Antibody variants against bacterial 4-oxalocrotonate tautomerase

The target is bacterial 4-oxalocrotonate tautomerase: MPTYTVRTSTGRLGPDARASLAHAITSAHTVATGAPGFFAQVVFEEVDTDRHFVGGTPIADELVFVHGQIRAGRTPEQKVALLDALSGVVREVLGVPRRTVWVYLVDLPPADMIEYGYVLPAAGEEAEWLASLDDDTRSYLAPD

The starting antibody Fv, with its heavy chain (HC) and light chain (LC) each numbered sequentially, is: VH: QITLKESGPTLVKPTQTLTLTCTFSGFSIDTSIHSYSWIRQPPGKALEWLASIFLVDKKYYNPSLKSRLTVTKDTSKNQVVLTMTNMDPVDTATYYCARSYQLYFEYWGQGTLVTVSS VL: DIQMTQSPSSLSTSVGDRVTITCRASQDILDDLAWYQQKPGKAPKLLIYDNDKLFSGVASRFSGSGSGTDFTFTISSLQPEDVATYFCQQTFNALPTFGQGTKLEIK

All structures and effects on binding described here are computed rather than measured.

The first step is HC Q102Y. The glutamine hydrogen-bonds to the side chain and backbone of target D84, rests on target G88, and bonds through its own backbone to target E92. Predicted affinity falls sharply, and the starting design remains the incumbent, the best so far. The variant cannot be placed reliably on the target, so it is only a guess that the ring is too bulky here.

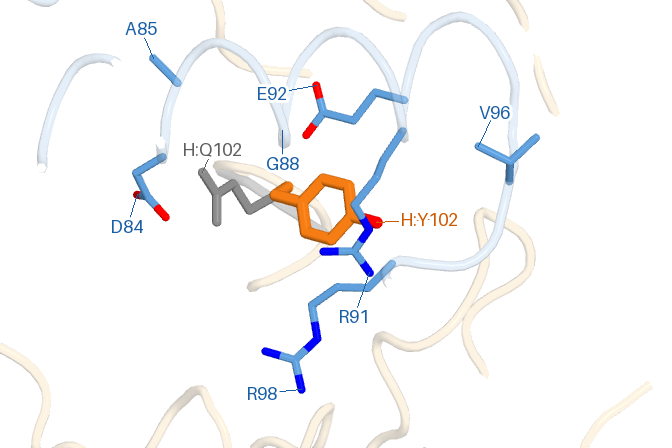
HC Q102Y laid onto the earlier design's pose, with the old side chain gray, the new one orange, and target residues including D84, G88, R91 and E92 blue. Throughout, dashed lines are the polar contacts of just the one model drawn; the text counts only contacts that most of the models share.

HC F54Y adds a hydroxyl to a ring that lies against target E92. The calculation disfavors it, and phenylalanine stays. No dependable pose emerges to show why, though burying a hydroxyl without a good partner is one possible cost.

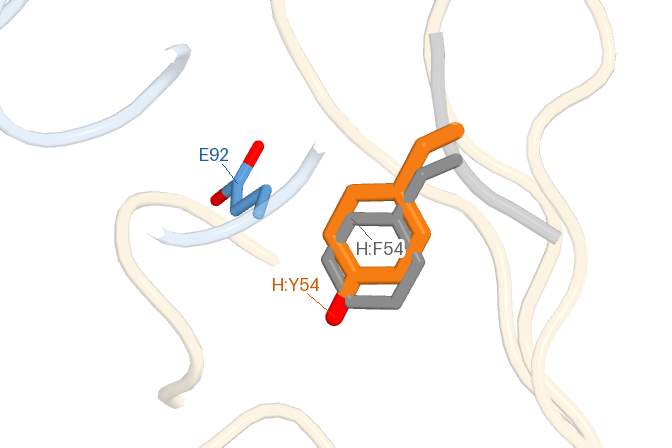
HC F54Y beside target E92.

HC Y101W enlarges a CDR-H3 residue that only grazes target D84, A85 and E92. Predicted affinity rises steeply, and the variant becomes the incumbent. The tryptophan hydrogen-bonds to target D84 and packs against D84, A85, G88, V89 and E92. The small alanine and glycine probably leave a shallow hollow on this helix, which the indole covers better than tyrosine does. Nearby, HC I33 gains contact with target A85 and LC L30 with target R99, while HC Y60 and Q102 give up some bonding to the target backbone.

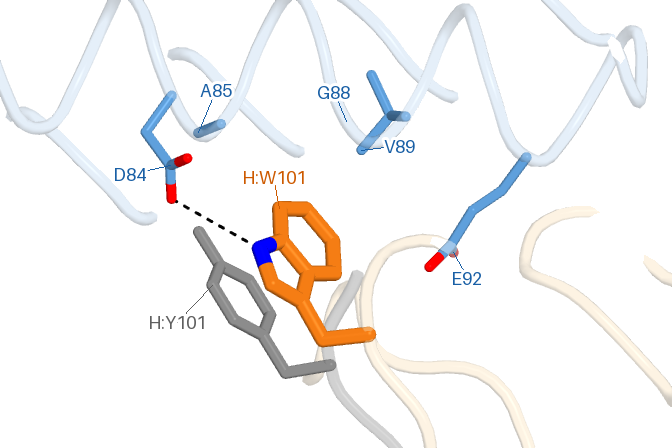
HC Y101W with target D84, A85, G88, V89 and E92.

LC D31Y replaces an aspartate that forms a salt bridge with target R98. Predicted affinity is about the same, and the incumbent stands. The tyrosine packs against that arginine, and this contact, with small shifts elsewhere, may offset the lost charge pair.

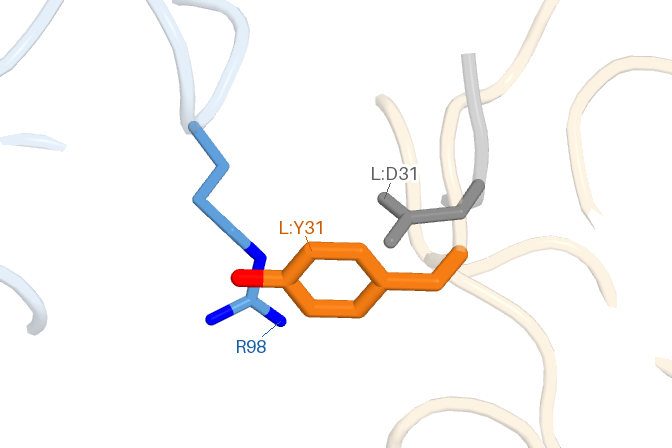
LC D31Y beside target R98.

HC I33V shortens a side chain that sits against target S27, V31, A85 and V89. Predicted affinity falls, so isoleucine is kept. Valine still touches target V31 and V89 but loses S27 and A85, suggesting that the extra carbon helps span this patch between helices.

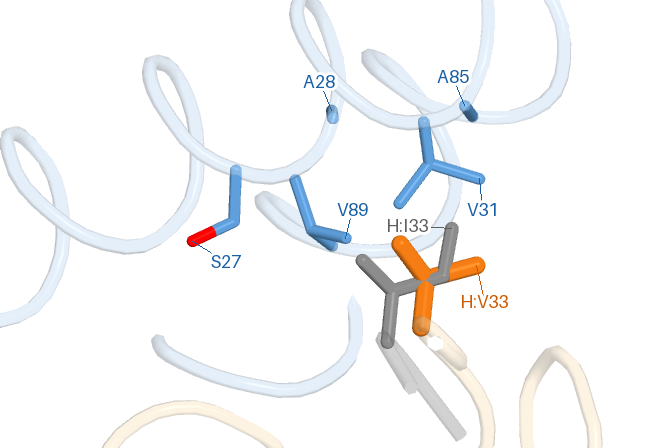
HC I33V with target S27, A28, V31, A85 and V89.

In HC S100N, the serine being replaced has only marginal contact with target E92. The calculation shows no clear preference, and serine remains. Asparagine is just as peripheral. Elsewhere, HC S35 gains a hydrogen bond to target E92 and LC D32 loses its salt bridge to target R91, changes that may cancel.

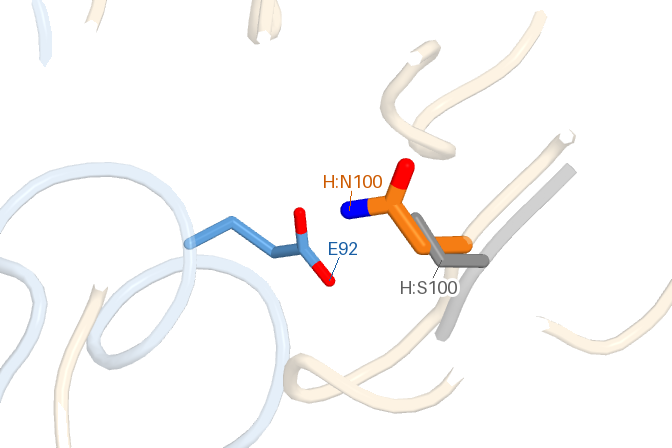
HC S100N near target E92.

LC D50Y removes an aspartate that both packs against target R98 and pairs with its charge. Predicted affinity holds roughly level, and the mutation is not carried forward. Tyrosine keeps the packing without the salt bridge. As at LC position 31, a ring against the arginine seems about as useful as a carboxylate, perhaps because other acids remain close by.

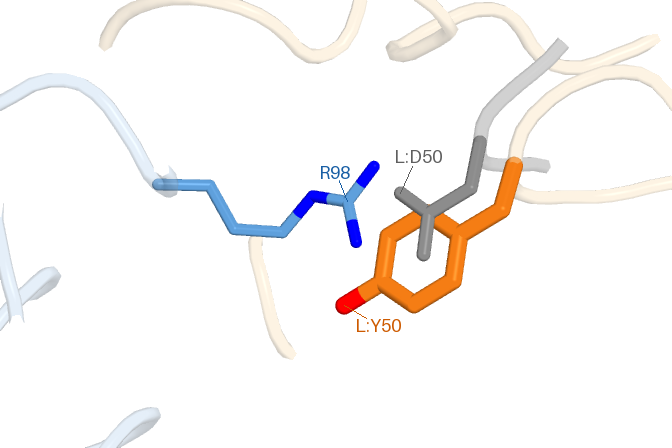
LC D50Y beside target R98.

HC Q102S trims the glutamine, which in the incumbent hydrogen-bonds to target D84, lies on G88, and uses its backbone to bond to target R91 and E92. Predicted affinity changes little, so glutamine stays. Serine loses the contacts with target D84 and G88, but preserves the backbone bonds and adds a side-chain bond to R91. Set beside the tyrosine result, this suggests that an undisturbed backbone matters more here than the amide.

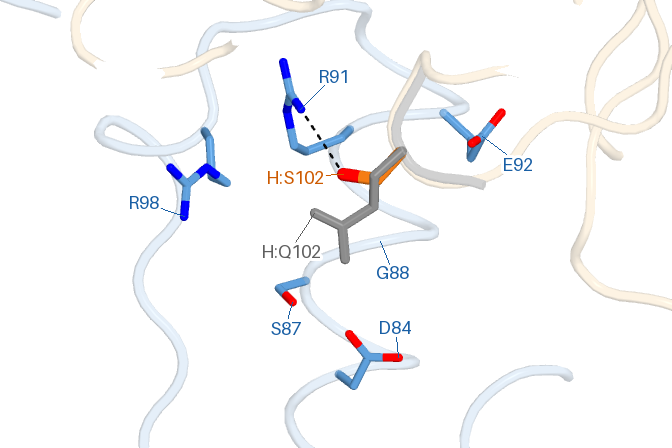
HC Q102S with target D84, S87, G88, R91, E92 and R98.

LC N93Y alters an asparagine that only brushes target R91 and G95. This step is disfavored by the calculation and is set aside. The tyrosine scarcely reaches target G95, and LC D32 gains some packing on target R98. These contacts do not explain the decline.

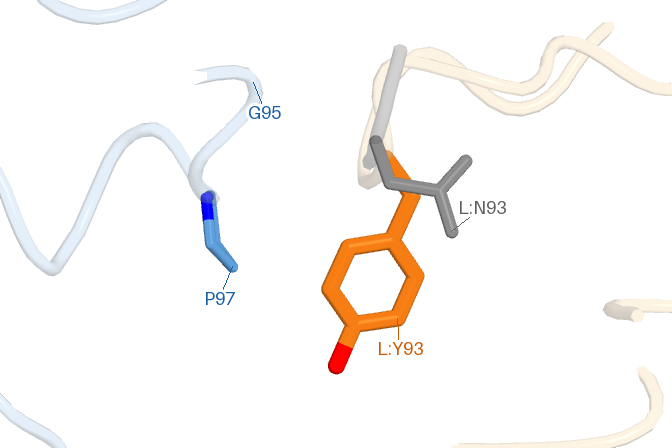
LC N93Y near target G95 and P97.

HC L103F exchanges a leucine that makes only glancing contact with target R91 and E92. Predicted affinity rises, and the new incumbent carries HC Y101W/L103F. Phenylalanine packs against target R91, E92 and G95, and HC Y60 regains its hydrogen bond to the backbone of target E92. The broader ring probably fills space at the end of the helix, where the aliphatic stems of the charged residues offer a surface to lie on.

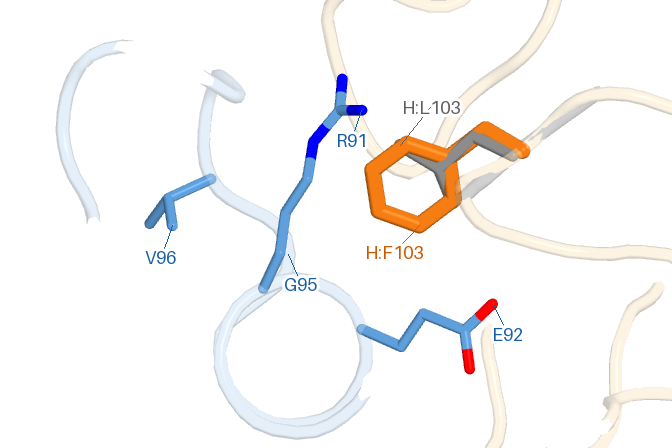
HC L103F with target R91, E92, G95 and V96.

LC D32E lengthens an acid that forms salt bridges with target R91 and R98. The calculation is essentially indifferent, and aspartate is retained. Glutamate keeps those bridges, packs against target R98 and hydrogen-bonds to its backbone. The cost of ordering a more flexible side chain may absorb the value of the added contacts.

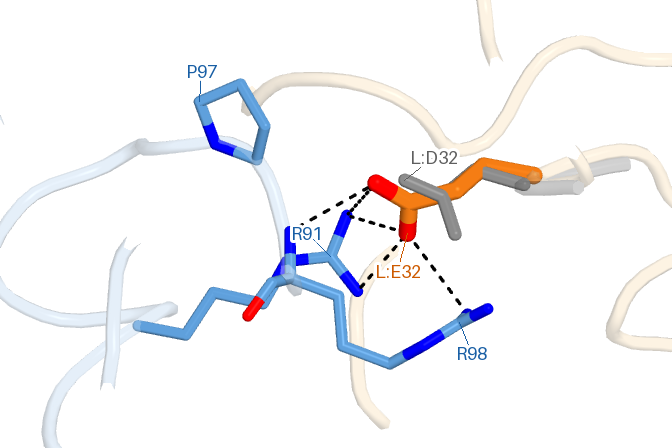
LC D32E with target R91, P97 and R98.

HC Q102R puts a positive charge in place of the glutamine, which now hydrogen-bonds to target D84 and R91, rests on G88 and keeps its backbone bond to E92. Predicted affinity drops, leaving the incumbent in place. The arginine forms a salt bridge with target D84 but also comes close to the positive target R91. Meanwhile HC F103 loses its packing on target G95, and LC D50 its packing on target R98. Repulsion and crowding likely outweigh the new bridge, consistent with a position that accepts serine but not tyrosine.

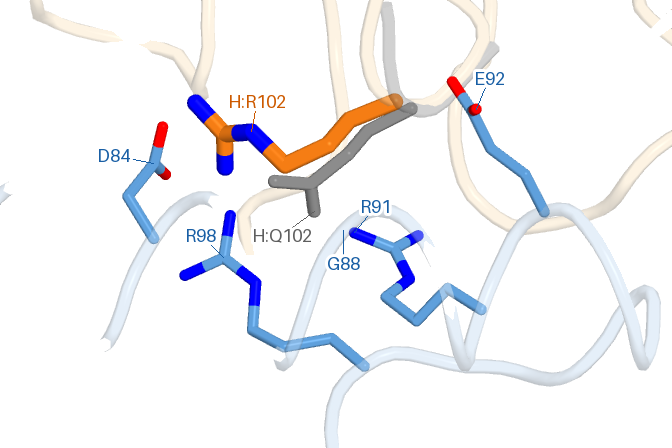
HC Q102R with target D84, G88, R91, E92 and R98.

HC V56I adds a carbon to a valine lying against target S20 and H23. Predicted affinity hardly moves, and valine stays. Isoleucine touches the same residues, so the added bulk apparently finds nothing more to cover.

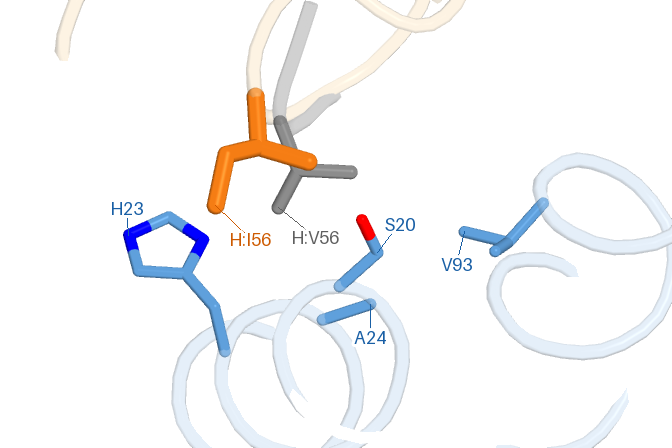
HC V56I with target S20, H23, A24 and V93.

LC L30D places an acid where leucine packs against target R99. The calculation favors the mutation, and it joins the incumbent. Aspartate keeps the packing and adds a salt bridge to that arginine. The likely gain comes from giving a charged partner to a residue that the antibody had met only with nonpolar side chains.

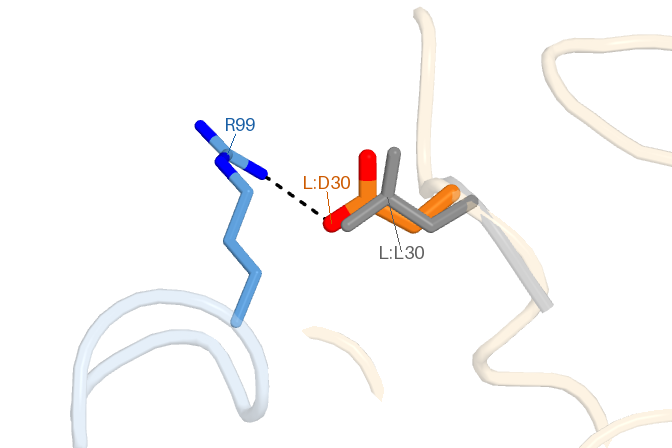
LC L30D beside target R99.

The best design overall combines HC Y101W/L103F with LC L30D. Its predicted affinity is far above that of the start, and its interface is modelled with confidence. Its sequence is: VH: QITLKESGPTLVKPTQTLTLTCTFSGFSIDTSIHSYSWIRQPPGKALEWLASIFLVDKKYYNPSLKSRLTVTKDTSKNQVVLTMTNMDPVDTATYYCARSWQFYFEYWGQGTLVTVSS VL: DIQMTQSPSSLSTSVGDRVTITCRASQDIDDDLAWYQQKPGKAPKLLIYDNDKLFSGVASRFSGSGSGTDFTFTISSLQPEDVATYFCQQTFNALPTFGQGTKLEIK

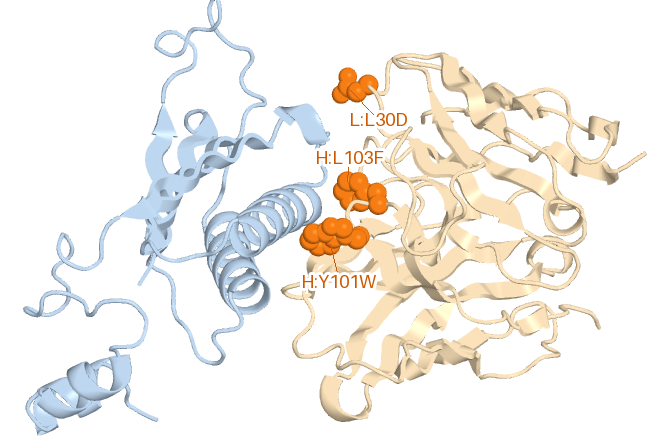
The whole final complex, with the target pale blue, the antibody pale orange, and the side chains of HC Y101W/L103F and LC L30D as orange spheres.

The predictions favor a binder that covers the target helix from D84 to E92 with well-placed aromatic rings. Tryptophan at HC 101 brings the largest gain, lying over target A85 and G88 while bonding to D84, and phenylalanine at HC 103 extends the cover to target G95. Between them, HC 102 is best kept neutral, polar and modest in size, as glutamine or serine, with its backbone bonded to the target. Isoleucine is preferred to valine at HC 33, whereas either serves at HC 56. HC Y60 and LC T91 and F92 supply further modelled hydrogen bonds, though no step tests them.

On the light chain, the predictions favor acids facing target R91, R98 and R99, notably aspartate at LC 30. Either acid suits LC 32, and tyrosine can stand in singly at LC 31 or 50 without gain. The changes to avoid are a bulky or positive side chain at HC 102, a shorter one at HC 33, a hydroxyl on HC F54, and tyrosine at LC 93.